User: The target is the Stage 0 sporulation protein A homolog from Lachnobacterium bovis: MINVAVCDDEKLFLKMMKRYIERYFELRNIDYSIECFDSGKDLISISSGLSGFDIVFLDINMEDVDGIDVAKEIRKYSSSVFIVFVTAYIKYSLEGLRSMLSGIF

The starting binder is a nanobody: DVQLVESGGGSVQAGGSLRLSCAASGRNVSTYIFAWFRQAPGKEREFVVAIIWRHRIASYADSVKGRFTISVDNAKDTVYLQMNSLKPEDTAVYYCAAGEGFSRRVEKYDYWGLGTQVTVSS

Predicted complex (target, then binder):
């Protein structure tokens, strides 16, 4: 089972990312979970629960906290989690998002 | 959609305990984030705790850490809040809420119960 977190303060991006990840795993019969966080502070507030995720898709430019600082907090609880920083270019490019998911999985 | 019904509220002396229940009905209730919020008279609704049902991962407000425990029961589709060492400042209407993403903010939850009153006397 692959446990995925997606963190972005933009609701439309969270929905789009969740949809693509679900489609990707379902087509391949891979067991997964996806949890959405709409702020960096909410994500880091689960503290040791962060070790339960295999991959975190993390927006760099969030209003409440810098995505880089969120990544540093995640590393306090997990050295092995795969953190994927998502830029504005990738977020608003459908082909860019599809390519990114194919490269990771 | 999800419907939420709270129960278990009441009056207790300071230092006492209460257990609140939130019965959830709807499709795939375990895929939601569940939270408890509370509202004291004359104050805004404040975050108490949220749980990611799927993973049993919870995050508590500092004011209730160590005293309150959230849990879930898959067989009954019910979320529980065990409240121990209650203080007069815990007096409020407690609301169960559900949403699709984890958040401490009231406006991020789409489904709400009607609330249950908790009163803690000195």

How does it sit on the target?

Model: The structures and binding outcomes described here are computed predictions, not measurements. Numbering is sequential along each chain, with no antibody scheme.

In the binder's CDR2, Ile52, Arg54 and His55 lie against target strand residues Asn3, Ser33, Glu35 and Phe37, while Ile57 and Ser59 meet the target's helical Ser45, Ile46 and Gly49. In CDR3, Phe102 pairs its backbone with target Cys36, and Ser103, Arg104, Arg105 and Lys108 engage an acidic patch formed by target Asp38 and Asp42.

Each step is compared with the parent, meaning the best design so far.

User: What do Arg54Leu, Ile57Leu and Ser59Leu do to the binder?

Model: The variant scores far below the parent and has no reliable pose. Leucine can reproduce neither Arg54's salt bridge to target Glu35 nor Ser59's side-chain hydrogen bonding to target Ser45, which may explain the drop.

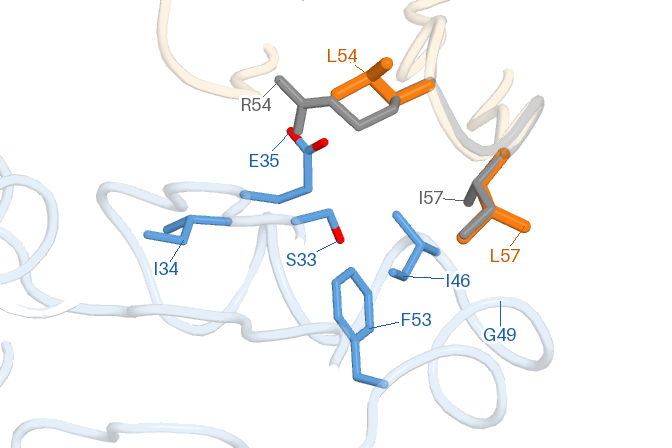
Ile57Leu and Arg54Leu overlaid on the parent's pose near target Glu35 and Ile46, with old side chains gray, new ones orange and target residues blue. The close-ups each come from a single predicted structure, whose polar contacts are dashed; the description keeps to bonds found in a majority of the models.

User: What about Ile57Val, Gly101Ala and Arg104Gln?

Model: This step ranks better and becomes the parent. Val57 still rests against target Ile46 and Gly49, and Gln104 keeps the backbone hydrogen bond to target Asp42. Ala101 packs against target Cys36, which glycine only grazes. The added methyl group may fill a small gap, though no replacement can be credited alone.

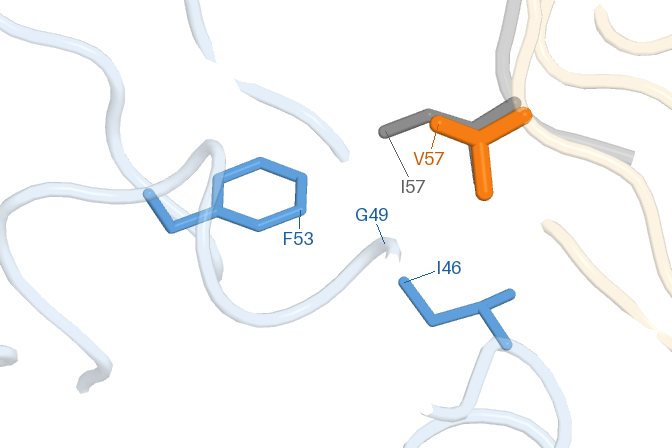
Ile57Val beside target Ile46, Gly49 and Phe53.

User: How do Ser59Pro and Arg105Lys fare?

Model: They are predicted to be very harmful, leaving the binder's placement uncertain. Proline lacks the hydroxyl that Ser59 offers target Ser45, and it constrains the backbone. Lysine stays positive but may not match Arg105's reach toward target Asp38.

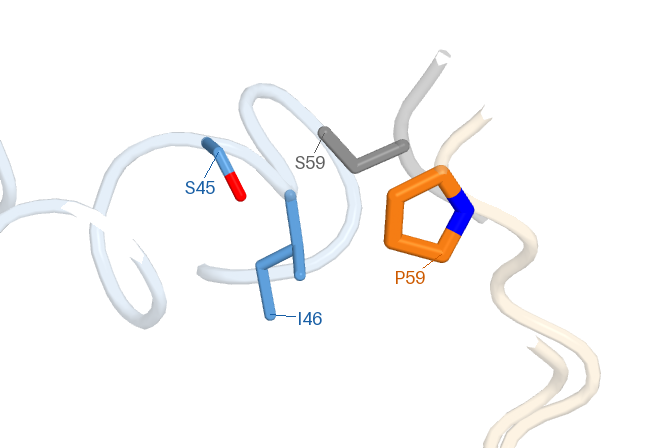
Ser59Pro with target Ser45 and Ile46.

User: And His55Phe with Arg105Tyr?

Model: Predicted binding is sharply reduced, and no convincing complex forms. His55 hydrogen-bonds to target Ser33, and Arg105 pairs with target Asp38. Phenylalanine has no polar group and tyrosine no charge, so both interactions are probably forfeited.

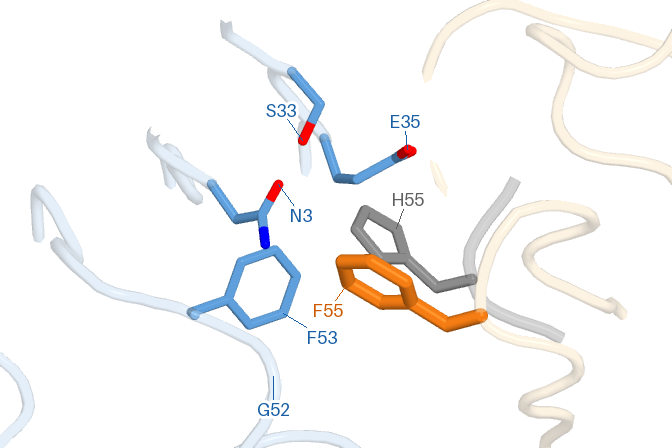
His55Phe among target Asn3, Ser33, Glu35 and Phe53.

User: What happens with Ile52Asn and Phe102Lys?

Model: The design ranks far lower, without a dependable pose. In the parent, both residues press against target Phe37. An amide and a charged amine are likely poor partners for that aromatic ring.

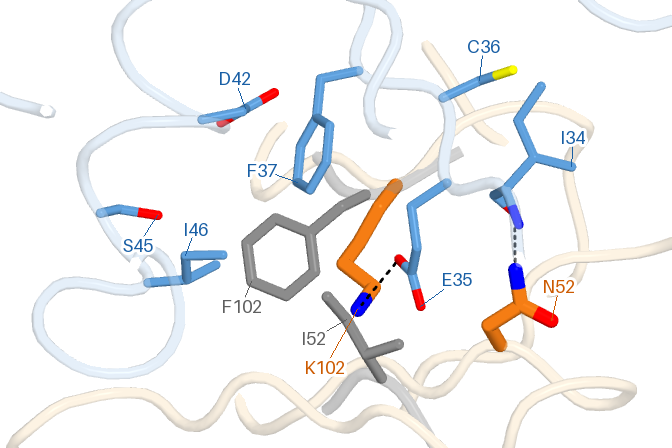
Phe102Lys and Ile52Asn around target Glu35, Phe37 and Asp42.

User: How about Ile33Leu and Ser103Leu?

Model: This pair ranks much worse and cannot be placed with confidence. Binder Ile33 only brushes target Glu35, whereas Ser103 hydrogen-bonds to target Asp42. A bulky hydrocarbon beside that carboxylate is a plausible cause.

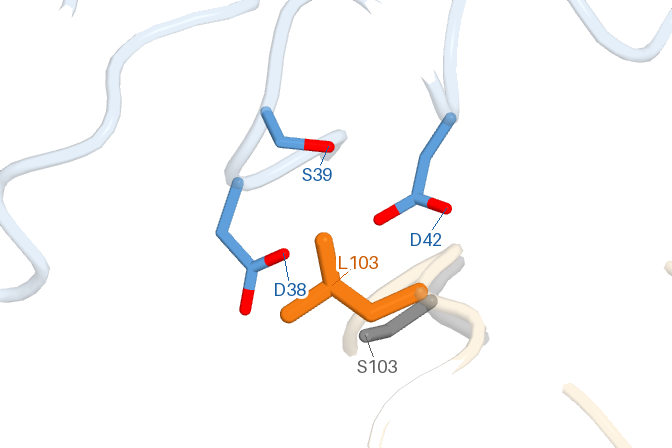
Ser103Leu overlaid on the parent's pose near target Asp38, Ser39 and Asp42.

User: What comes of Ala58Val and Phe102Tyr?

Model: The result scores far below the parent, with its pose unresolved. Ala58 has no consistent target contact, but Phe102 fits against target Phe37, Asp42 and Ile46. That site may have no room for an added hydroxyl.

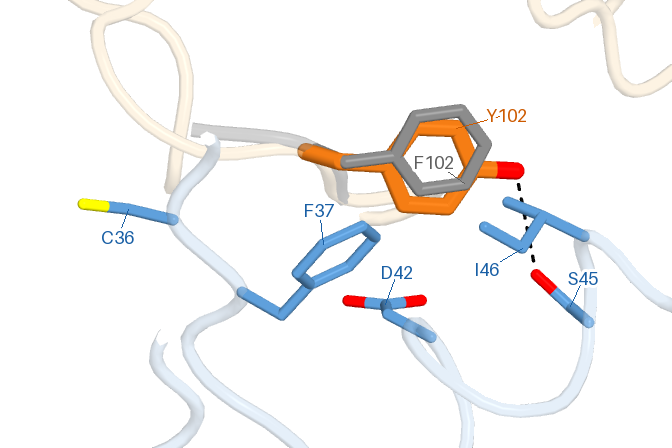
Phe102Tyr with target Phe37, Asp42 and Ile46.

User: Suppose the replacements are Ser59Tyr, Gln104Lys and Lys108Val?

Model: Together they are predicted to be strongly harmful, and no clear binding mode emerges. Tyrosine may be too large for Ser59's place against target Ser45, and valine cannot keep Lys108's salt bridge to target Asp38. Gln104 bonds through its backbone, so its replacement is a less obvious cause.

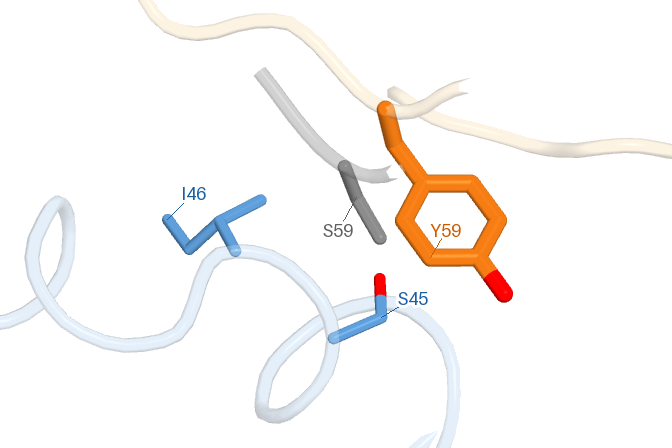
Ser59Tyr next to target Ser45 and Ile46.

User: What do His55Pro and Gln104Arg give?

Model: Predicted binding is greatly reduced. Pro55 touches target Asn3, Gly52 and Phe53 but loses histidine's hydrogen bond to Ser33 and its packing against Glu35. Neighboring binder Arg54 also loses its salt bridge to Glu35. New hydrogen bonds, from Arg104 to target Ser45 and from Arg54's backbone to target Ser33, apparently do not compensate.

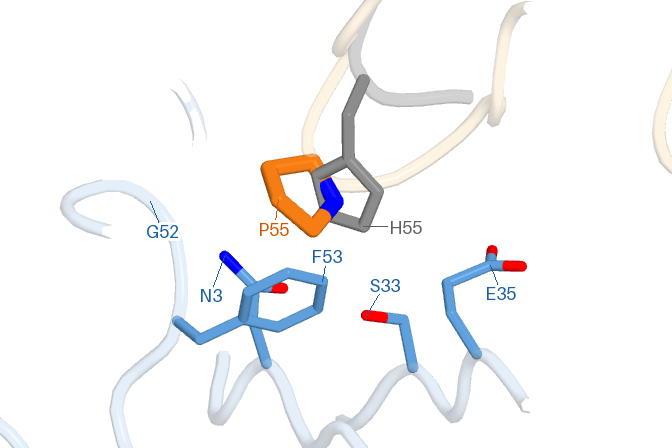
His55Pro amid target Asn3, Ser33, Glu35, Gly52 and Phe53.

User: And Ala58Trp with Ser103Tyr?

Model: The variant ranks far worse and lacks a trustworthy pose. Two small residues become large aromatics. Tyrosine may crowd the spot where Ser103 bonds to target Asp42, while the contacts say little about position 58.

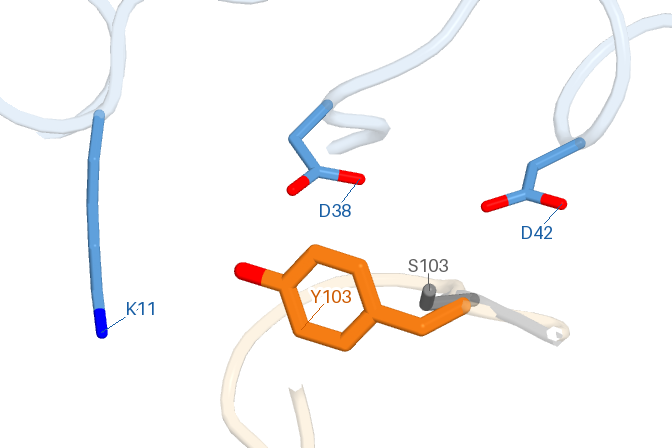
Ser103Tyr near target Lys11, Asp38 and Asp42.

User: How do His55Ile and Ser59Asn compare with the parent?

Model: They score far below it, with no settled arrangement on the target. Isoleucine cannot supply His55's hydrogen bond to target Ser33. Asparagine is polar, but it may not fit against target Ser45 as the shorter serine does.

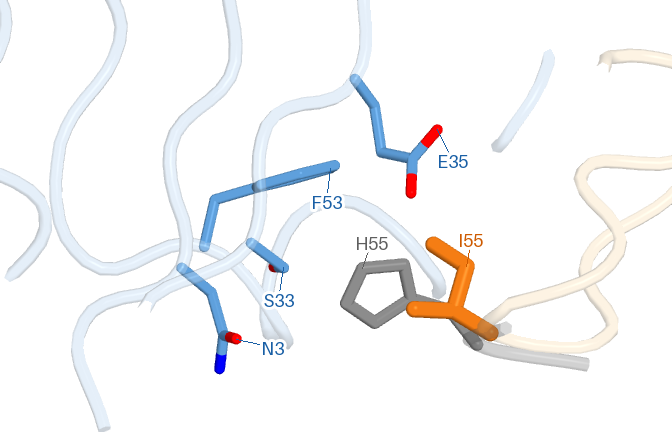
His55Ile with target Asn3, Ser33, Glu35 and Phe53.

User: What is the effect of Val57Ile and Lys108Asn?

Model: Predicted binding is essentially unchanged, so the parent stays. Ile57 covers target Ile46 and Gly49 as valine does. Asn108 trades the salt bridge with target Asp38 for a hydrogen bond, and binder Ser103 gains a bond to the same residue. These may offset the lost charge.

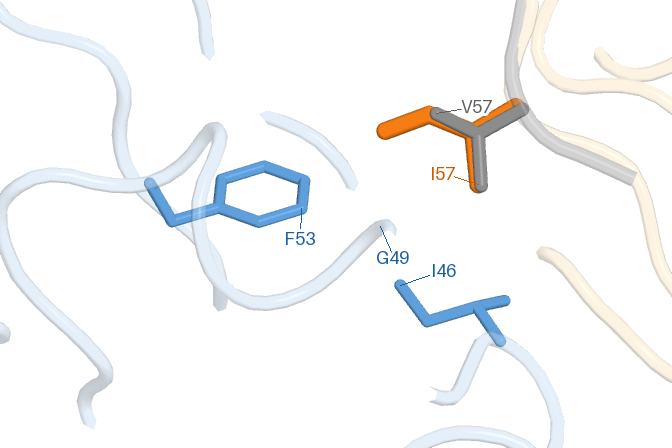
Val57Ile against target Ile46, Gly49 and Phe53.

User: What about Arg54Ala and Arg105Asn?

Model: This step ranks lower. Ala54 hardly reaches target Glu35, and Asn105 makes no lasting contact, so the salt bridges to target Glu35 and Asp38 from these positions disappear. A new hydrogen bond from binder Ser103 to Asp38 seems insufficient to replace them.

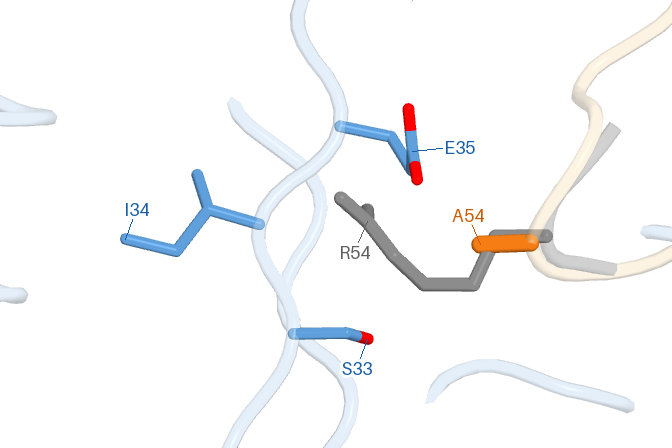
Arg54Ala beside target Ser33, Ile34 and Glu35.

User: How do His55Arg and Phe102Leu fare?

Model: Predicted binding is improved, and both carry forward. Arg55 keeps the hydrogen bond to target Ser33 and adds others to target Asn3 and the backbone of Gly52. Leu102 gives up contact with target Ile46 but stays against Phe37, and its backbone now pairs with target Asp38 as well as Cys36.

Binder Ala101 also gains target Phe37, and Ser103 engages target Asp38, although Ser59 loses its bond to the backbone of target Ser45. The smaller leucine may let CDR3 settle closer, but arginine's longer reach could matter just as much.

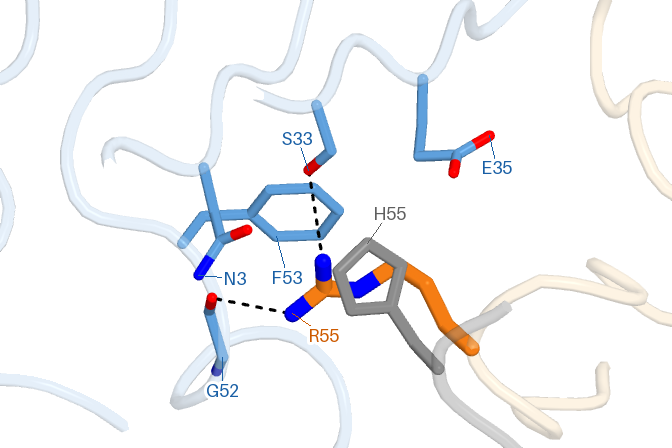
His55Arg among target Asn3, Ser33, Glu35, Gly52 and Phe53.

User: What happens with Leu102His and Lys108Asp?

Model: The design ranks much worse than the new parent, and its placement is unreliable. Histidine brings a polar ring to where Leu102 meets target Phe37. Aspartate reverses the charge that Lys108 presents to target Asp38, probably turning attraction into repulsion.

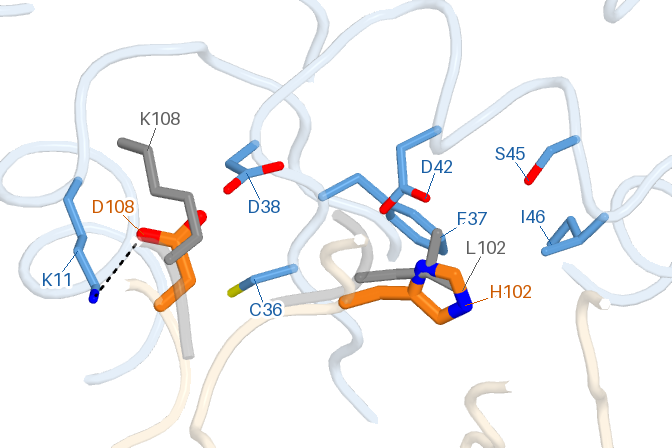
Leu102His and Lys108Asp with target Cys36, Phe37, Asp38 and Asp42.

User: And Ser59His with Ser103Asn?

Model: These are predicted to be very harmful, yielding no well-defined complex. The serines hydrogen-bond to target Ser45 and Asp38, respectively. Both replacements can also form hydrogen bonds, which suggests that size and geometry count here.

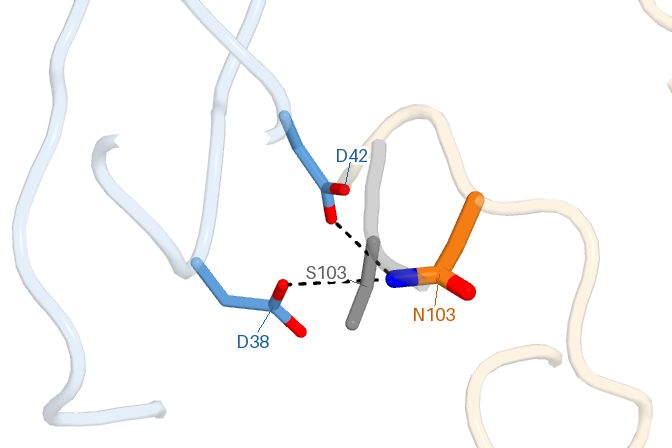
Ser103Asn next to target Asp38 and Asp42.

User: What do Ile52Phe and Lys108Arg do?

Model: The variant scores above the parent and takes its place. Phe52 retains the packing against target Glu35 and Phe37, and Arg108 retains the salt bridge to target Asp38 and the bond to Asp9's backbone.

Elsewhere, binder Arg55 takes over the Glu35 salt bridge from Arg54 and loses its hydrogen bonds to target Asn3 and Ser33. Arg54 now bonds to the backbone of target Tyr32, and binder Thr31's backbone to target Lys18. The larger side chains may fill the interface better, but the contacts do not single out a cause.

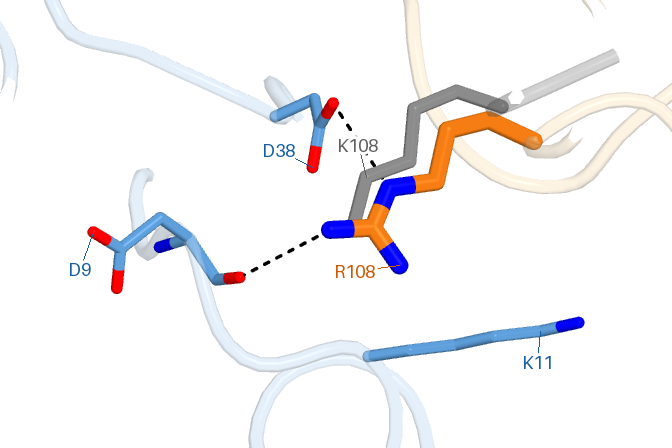
Lys108Arg near target Asp9, Lys11 and Asp38.

User: How about Arg55Trp and Ala101Asn?

Model: Predicted binding is heavily reduced, and no credible pose appears. Tryptophan cannot keep Arg55's salt bridge to target Glu35, and asparagine may be too large and polar for Ala101's place against target Cys36 and Phe37.

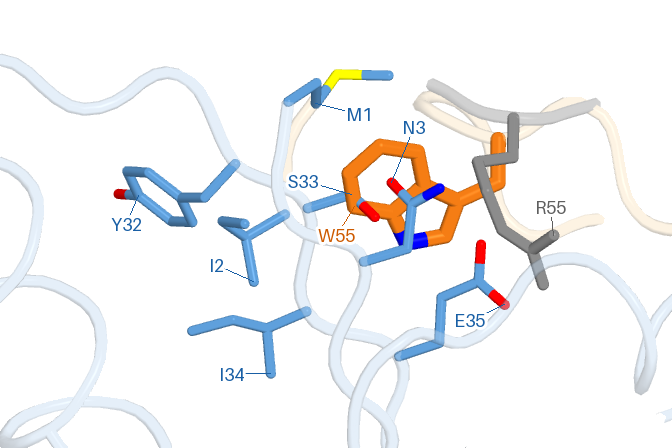
Arg55Trp overlaid on the parent's pose near target Asn3, Ser33 and Glu35.

User: Which design ranks highest overall?

Model: The one carrying Ile52Phe, His55Arg, Ile57Val, Gly101Ala, Phe102Leu, Arg104Gln and Lys108Arg. It ranks far better than the start and has a confidently predicted interface. Its sequence is: DVQLVESGGGSVQAGGSLRLSCAASGRNVSTYIFAWFRQAPGKEREFVVAIFWRRRVASYADSVKGRFTISVDNAKDTVYLQMNSLKPEDTAVYYCAAGEALSQRVERYDYWGLGTQVTVSS

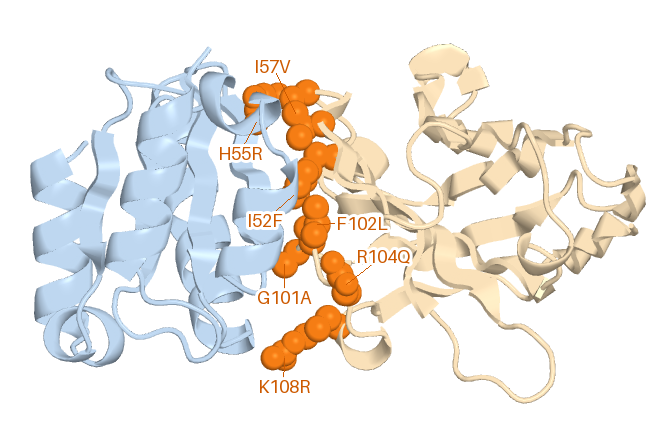
The whole final complex, with the target pale blue, the binder pale orange and side chains that differ from the start as orange spheres.

User: What does this target want from a binder?

Model: Every step combines replacements, so preferences at single positions are inferences. The predictions favor a nonpolar center around target Phe37, made of binder Phe52, a small Ala101 and Leu102, whose backbone pairs with target Cys36 and Asp38. Valine or isoleucine at binder position 57 suits target Ile46 and Gly49.

Around that center, they favor positive, hydrogen-bonding side chains facing the target's acids: Arg55 toward Glu35, with Arg54 alongside, and Arg105 and Arg108 toward Asp38. They also favor keeping the small serines at binder positions 59 and 103, since every variant that replaces either ranks far lower.

They argue against polar or charged side chains at 102, hydrophobic replacements at 55, a negative charge at 108, and giving up the arginines at 54 and 105 together.